The binder covers a patch of the bacterial ribosomal silencing factor RsfS where a sheet, a helical stretch and neighbouring loops meet. Tryptophan, phenylalanine and leucine side chains make much of this surface oily, while acidic residues and exposed backbone offer polar partners.

The target sequence is: MKKDEFNLILEDLHKRRIPGEIKKTVQILLDKKAEKITVLKLKGLSEMTDYLVICSGNSARQNKALADAVKDNLKKELQLQPLGCEGEKLSEWILVDYVDFIINIFSADWRKKFSLEKLWMDAKRYDFSPDF

The starting design, an 84-residue minibinder, is: MSEEFEEMMIGGMAVLQHLAKRKMEKIKEKKDDDDDDVEEEVEEIKELLEEAKEEIEAYAKSDSEEGLKKMIELYLEVLKFLLS

Backbone model:
Amino acid sequence: MKKDEFNLILEDLHKRRIPGEIKKTVQILLDKKAEKITVLKLKGLSEMTDYLVICSGNSARQNKALADAVKDNLKKELQLQPLGCEGEKLSEWILVDYVDFIINIFSADWRKKFSLEKLWMDAKRYDFSPDF
Amino acid sequence: MSEEFEEMMIGGMAVLQHLAKRKMEKIKEKKDDDDDDVEEEVEEIKELLEEAKEEIEAYAKSDSEEGLKKMIELYLEVLKFLLS
């Protein structure tokens, strides 16, 4: 990602009306070069969570690294730990559950097949990646 | 069954089981006079998850493009219910 493009995405992120923990999560994912970072606002659509964060690594190994980076940084900086984390062993679909938001890390092929953005097409959507 | 299907079957099921547990716990947090309704709702979720697991396994064993599509559709249907 070009430096100019990265900075523009960060500026857009900071202007959005989304919770600070989610902004921090997106920043961590950007720093670790996650792809296709999407945030869906589920308030009013879900009783289980307020936001979904969806992204992809370029491999199962990177998917695991993304999950670890988020967990480590949110614990260190915000003293925030997940309620649960599933799918890390195979890392094709990792869920990290922070209750008020849930992170989904998919391999690229499975991201296309599941298309959570389509499942939740009524949700307000924010994209923080150079996928235009 | 391809390695890719098997991996998704195992990993995706763990995701659904986690979300189902959360939904059952949230239902149990209700504090009113219809406790029988709470147990019935919890049991319905357990039954849904067990049925979904059996169907997902069957679709994965078919090792076909049509089976994959049906497996994904079922995952999405259950996921939408659990998160709603």
């Amino acid at each position: 990602m070009k430096k100019d493009e990265f900075n523009l995405i960060l500026e857009d992120l900071h202007k959005r009306r989304i919770p600070g923990e989610i902004k921090k999560t997106v920043q961590i994912l950007l720093d670790k070069k996650a792809e296709k970072i999407t945030v869906l606002k589920l308030k009013g659509l879900s009783e289980m969570t307020d936001y979904l964060v969806i992204c992809s690594g370029n491999s199962a190994r990177q998917n695991k690294a993304l999950a670890d980076a988020v967990k480590d940084n949110l614990k260190k900086e915000l003293q925030l730990q997940p309620l649960g984390c599933e799918g890390e062993k195979l890392s094709e679909w990792i869920l990290v559950d922070y209750v008020d938001f849930i992170i989904n890390i998919f391999s690229a092929d499975w991201r296309k097949k599941f298309s959570l953005e389509k499942l939740w097409m009524d949700a307000k959507r924010y994209d923080f990646s150079p996928d235009f | 069954m391809s390695e890719e299907f098997e991996e998704m079957m195992i990993g995706g099921m763990a995701v659904l089981q986690h979300l189902a547990k959360r939904k059952m716990e949230k239902i149990k947090e209700k504090k009113d006079d219809d406790d029988d309704d709470v147990e019935e709702e919890v049991e319905e979720i357990k039954e849904l998850l067990e049925e979904a697991k059996e169907e997902i396994e069957a679709y994965a064993k078919s090792d076909s493009e049509e089976g994959l599509k049906k497996m994904i559709e079922l995952y999405l249907e259950v996921l939408k219910f659990l998160l709603s």

Every structure and outcome here comes from computation, and no affinity has been measured. Binder helices 1 and 3 face RsfS. Target residues are labelled as such, and all others belong to the binder. Each candidate is built from and compared with the working design, the best so far, which at first is the starting design.

Our model suggests that p.Ala14Tyr/p.Leu79Trp greatly hinders recognition of the target. Position 14, in helix 1, only grazes target Glu86 with either side chain. In helix 3, Trp79 keeps leucine's contact with target Trp93 and adds target Leu116 and Leu119, but Ser84 loses its backbone hydrogen bond to target Glu47. The extra bulk may shift the binder, though neither edit can be blamed individually.

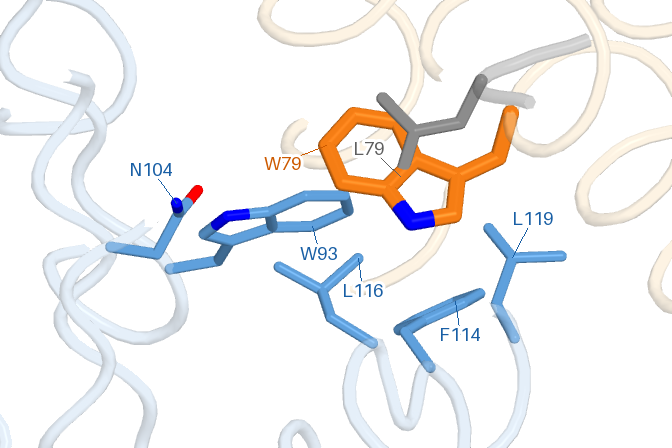
The p.Leu79Trp edit is shown near target Trp93, Leu116 and Leu119, with the old side chain gray, the new one orange and target residues blue. Here and below, any dashes link polar atoms that lie close in one sampled model; the text counts only contacts that most of the models share.

Following p.Met71Ala, the complex shows impaired predicted binding. Neither side chain at this helix 3 position holds a steady target contact. Elsewhere, Glu7 leaves target Leu90 and Met8 reaches target Glu92. Methionine may support the binder's own packing, but the contacts do not settle the matter.

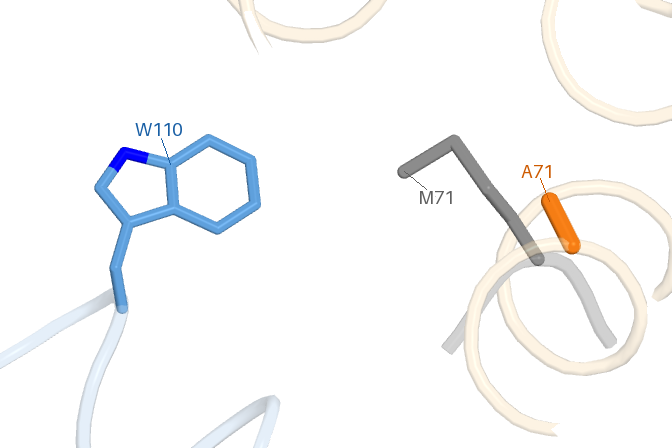
The p.Met71Ala edit is shown with target Trp110.

With p.Leu83Lys, the binder's predicted affinity falls sharply. Leu83, at the end of helix 3, rests against target Trp120 and makes a backbone hydrogen bond to target Ser46. Lysine still meets the tryptophan but trades that bond for one to the backbone of target Leu119, and Leu76 loses its contact with that leucine. A charge is probably poorly accommodated in this oily corner.

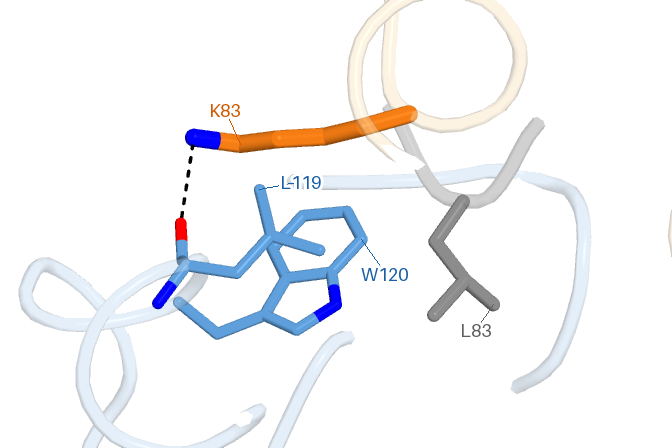
The p.Leu83Lys edit is shown beside target Leu119 and Trp120, with the old binder superimposed on the new pose.

Given p.Met8Lys/p.Leu76Asp, the model expects diminished binding. Met8, in helix 1, lies against target Trp93, Trp110 and Phe114, whereas lysine finds no lasting partner. In helix 3, Asp76 keeps target Leu119 but loses target Phe114. Both edits replace hydrophobic groups with charges beside aromatic rings, so either or both could be responsible.

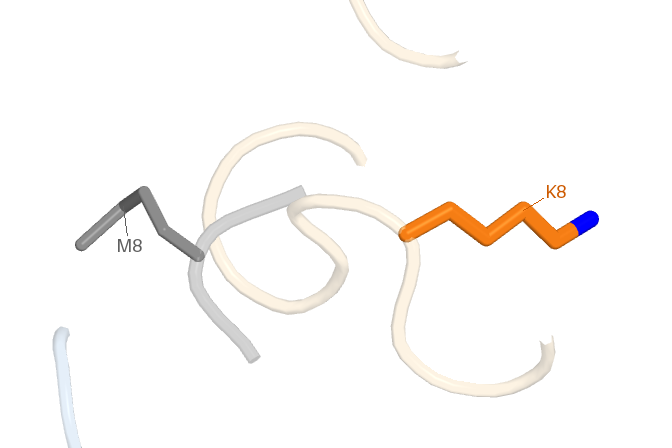
The p.Met8Lys edit is shown with the old binder superimposed on the new pose and no target residue near enough to draw.

The model suggests that p.Ile72Gln leaves recognition essentially unaffected. Isoleucine here in helix 3 touches target Lys113 and Phe114, and glutamine retains only the lysine, while Leu79 picks up target Leu119. This position seems to tolerate a neutral polar group. The working design is still the starting sequence.

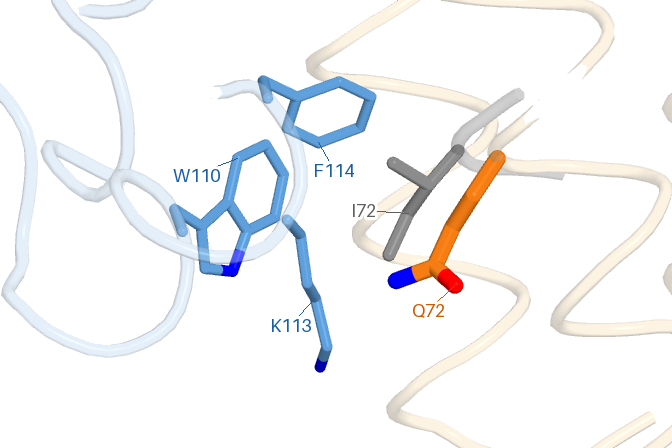
The p.Ile72Gln edit is shown with target Trp110, Lys113 and Phe114.

After p.Lys23Leu, the complex shows improved predicted binding. Both side chains at this helix 1 position lean on target Met48, so the gain involves no new partner. An uncharged, hydrophobic residue is plausibly a better neighbour for methionine. This edit is carried into the working design.

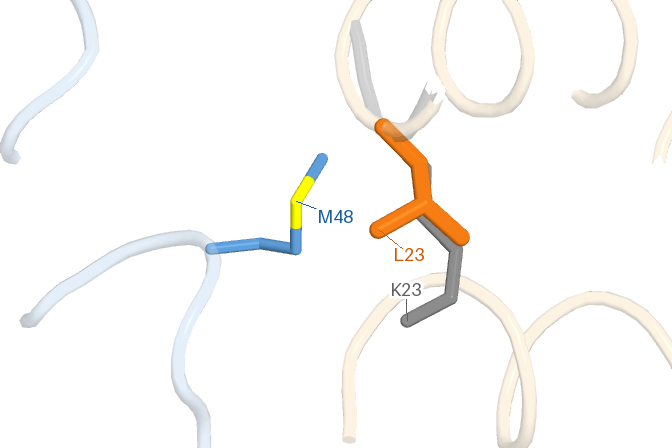
The p.Lys23Leu edit is shown beside target Met48.

When p.Gly11Glu is introduced, predicted affinity holds steady. Gly11, in helix 1, just brushes target Leu90 and Trp110. Glutamate contacts both, along with target Gly87 and Glu92, and hydrogen-bonds to the target backbone from Leu90 through Trp93. The cost of stripping water from a carboxylate may cancel the benefit of those bonds, and the edit is not kept.

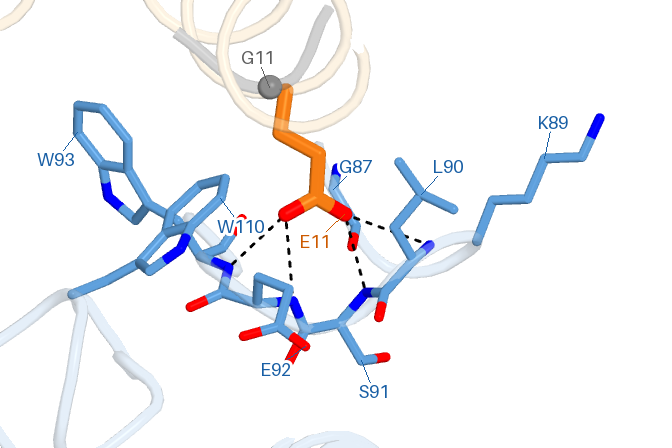
The p.Gly11Glu edit is shown with target Leu90, Ser91, Glu92, Trp93 and Trp110.

Given p.Leu83Ile, the model expects unaltered binding. Isoleucine preserves both the contact with target Trp120 and the backbone bond to target Ser46. Its size and hydrophobicity match leucine's, which probably explains the tolerance, and the working design retains Leu83.

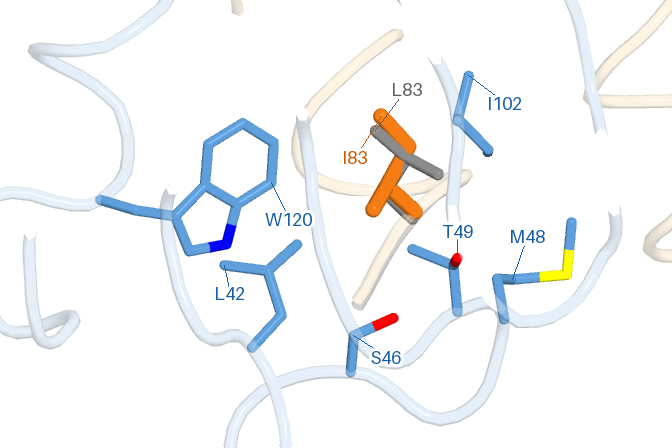
The p.Leu83Ile edit is shown with target Ser46, Met48 and Trp120.

Our model suggests that p.Tyr75Leu/p.Leu83Met enhances recognition. Leu75, in helix 3, maintains tyrosine's contact with target Phe114. Met83 keeps target Ser46 and Trp120, and adds a contact with target Met48 and a backbone-to-backbone hydrogen bond with target Glu47. A flexible hydrophobic chain may fit this corner well, but the edits are not tested separately, so the credit belongs to the pair. Both join Leu23 in the working design.

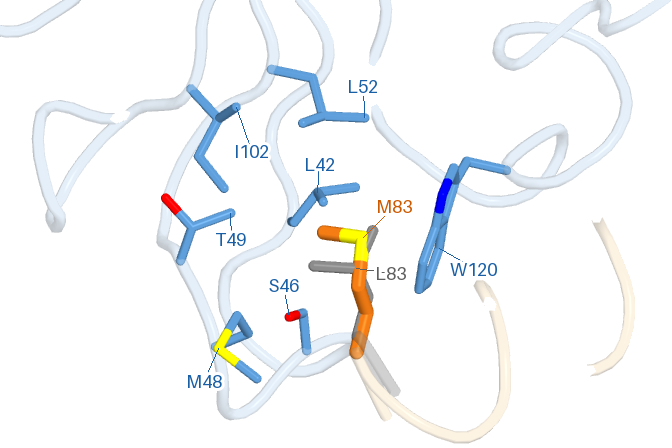
The p.Leu83Met edit is shown among target Leu42, Ser46, Met48, Ile102 and Trp120.

Following p.Leu19Met, predicted binding is unchanged. Leu19, in helix 1, only skims target Met48 and Ile102, and methionine settles against both. However, Met83 loses target Met48 and Leu79 loses target Trp93. The gains and losses may balance, and Leu19 stays.

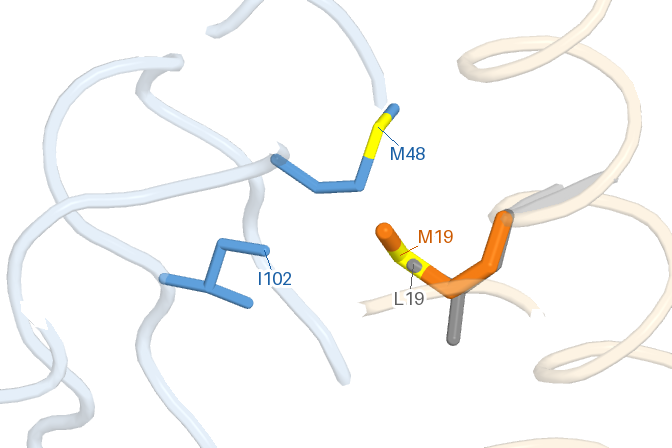
The p.Leu19Met edit is shown with target Met48 and Ile102.

With p.Arg22Trp/p.Leu23Phe, predicted affinity falls steeply. The model cannot place this binder reliably, so only the old contacts in helix 1 can be read. Arg22 forms a salt bridge with target Asp97, hydrogen-bonds to the backbone of target Met48 and lies against target Leu83, while Leu23 now only grazes target Met48. Tryptophan cannot reproduce that charge pairing, which makes it the likelier cause, although phenylalanine may contribute.

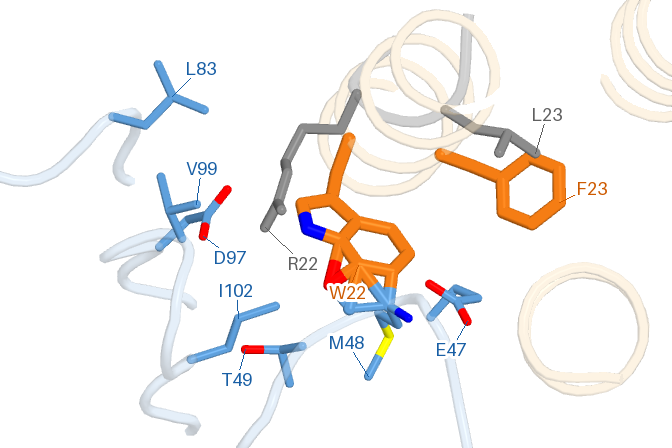
The p.Arg22Trp/p.Leu23Phe edits are shown with target Glu47, Met48, Leu83 and Asp97.

Given p.Glu4Met/p.Lys80Ile, the model expects weaker binding. Met4 removes a like-charge pairing between helix 1 and target Asp109 but makes little contact itself. In helix 3, Ile80 still touches target Leu119, yet lacks lysine's hydrogen bond to that residue's backbone and its contact with target Trp120. Met8 also leaves target Lys113 and Phe114. These losses may outweigh both the relieved repulsion and a new salt bridge from Glu7 to target Lys89.

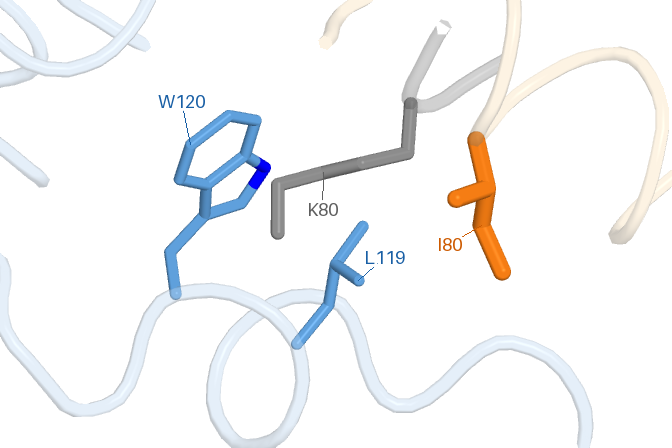
The p.Lys80Ile edit is shown beside target Leu119 and Trp120.

The model suggests that p.Leu75Trp hinders recognition. Tryptophan extends beyond leucine's partner, target Phe114, to target Trp93 and Leu116. Meanwhile, Leu76 loses target Phe114 and Ile72 loses target Lys113. Since both leucine and tyrosine are accommodated here, the larger double ring may be crowding its neighbours off the surface.

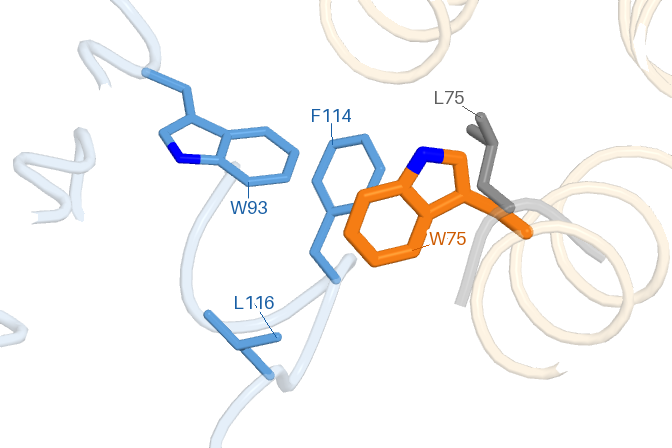
The p.Leu75Trp edit is shown with target Trp93, Phe114 and Leu116.

After p.Met8Leu, the complex shows unchanged predicted binding. Leucine meets the same target residues as methionine does in the working design: Trp110, Lys113 and Phe114. Set beside the earlier lysine, which loses contact, this suggests that hydrophobic character matters more than exact shape. Met8 remains.

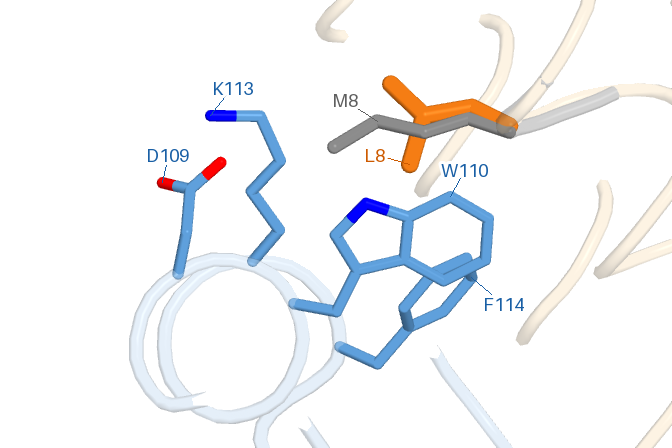
The p.Met8Leu edit is shown with target Trp110, Lys113 and Phe114.

When p.Glu43Lys modifies the binder, its predicted affinity holds steady. This position lies in helix 2, and neither residue makes a lasting target contact. The charge reversal probably happens too far from RsfS to matter, and it is not adopted.

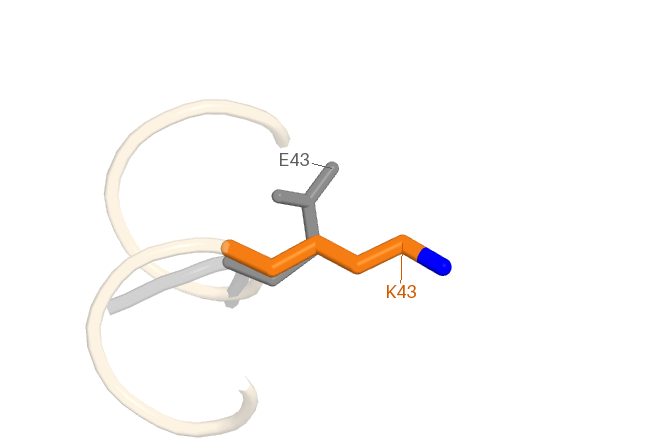
The p.Glu43Lys edit is shown with no target residue near enough to draw.

Given p.Gly11Ala, the model expects much the same binding. The added methyl group turns a glancing approach to target Trp110 into a contact, while Leu75 loses target Phe114 and His18 loses target Leu95. As with glutamate, there seems to be room for a side chain here but no net reward, so Gly11 stays.

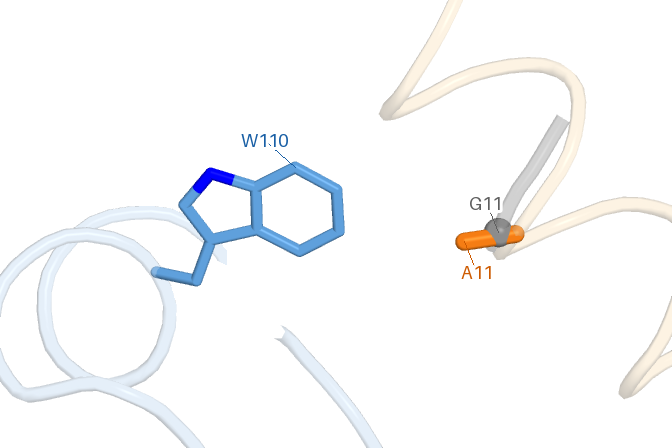
The p.Gly11Ala edit is shown beside target Trp110.

Our model suggests that p.Glu7Asp/p.Leu19Val makes no real difference to recognition. Asp7, in helix 1, keeps the negative charge and the contact with target Leu90, and adds target Trp110. Val19 only skims target Met48, much as leucine does. Both edits are chemically conservative, which may be why the pair is tolerated, and neither is carried forward.

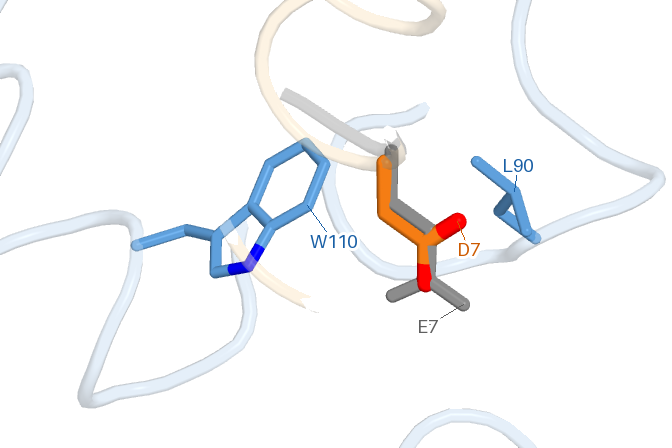
The p.Glu7Asp edit is shown with target Leu90 and Trp110.

Following p.Ile72Leu/p.Met83Phe, predicted binding is impaired. Leu72 keeps target Lys113 and Phe114. Phe83 preserves methionine's contacts and backbone bonds and also reaches target Leu42, Thr49, Leu52 and Ile102. Yet Lys80 loses its hydrogen bond to target Leu119, and Leu79 loses target Trp93. The rigid ring may fill this pocket at the expense of the rest of helix 3, though the effect of Leu72 cannot be separated out.

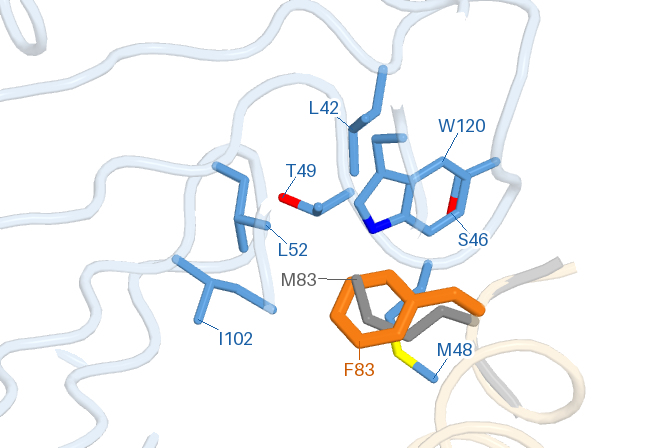
The p.Met83Phe edit is shown among target Leu42, Met48, Thr49, Leu52, Ile102 and Trp120.

The best design overall carries p.Lys23Leu/p.Tyr75Leu/p.Leu83Met. It has a confidently modelled interface and is predicted to bind better than the starting design.

Its sequence is: MSEEFEEMMIGGMAVLQHLAKRLMEKIKEKKDDDDDDVEEEVEEIKELLEEAKEEIEAYAKSDSEEGLKKMIELLLEVLKFLMS

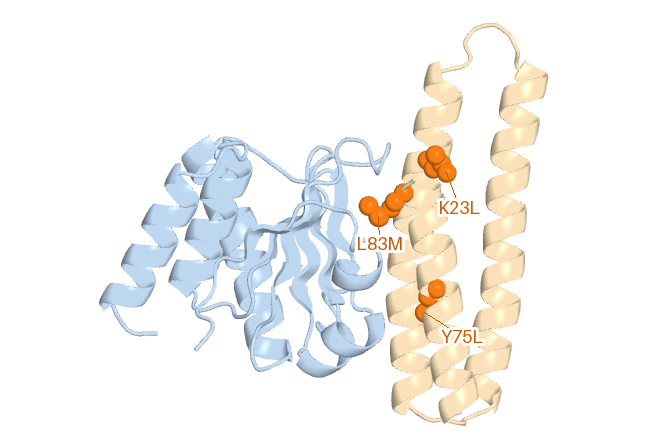
The whole final complex is shown with the target pale blue, the binder pale orange and the side chains that differ from the start as orange spheres.

On this target, the predictions favor moderately sized hydrophobic side chains across the oily surface. That means methionine or leucine at binder position 8 against target Trp110 and Phe114, leucines at 75 and 76 against target Phe114, and Leu79 against target Trp93. Near target Met48 and Trp120 they favor Leu23 and an aliphatic residue at 83, with methionine preferred in the company of Leu75.

The favored designs also keep their polar anchors: Arg22 and His18 at target Asp97, Lys26 at target Glu47, and Lys80 at the backbone of target Leu119. Of these, only Arg22 and Lys80 are edited, each in a pair, so their individual importance is inferred. Val15, against target Trp93 and Leu95, is likewise untested. Positions 7, 11, 19, 43 and 72 allow some variation, whereas Met71 is best retained despite having no steady target contact.

The predictions argue against lysine at 83 and tryptophan at 75. Less certainly, because the evidence comes from paired edits, they disfavor charges at 8 and 76 and large rings at 22, 79 and 83. A side chain that touches more of RsfS is not necessarily favored, especially when its neighbours lose their own contacts.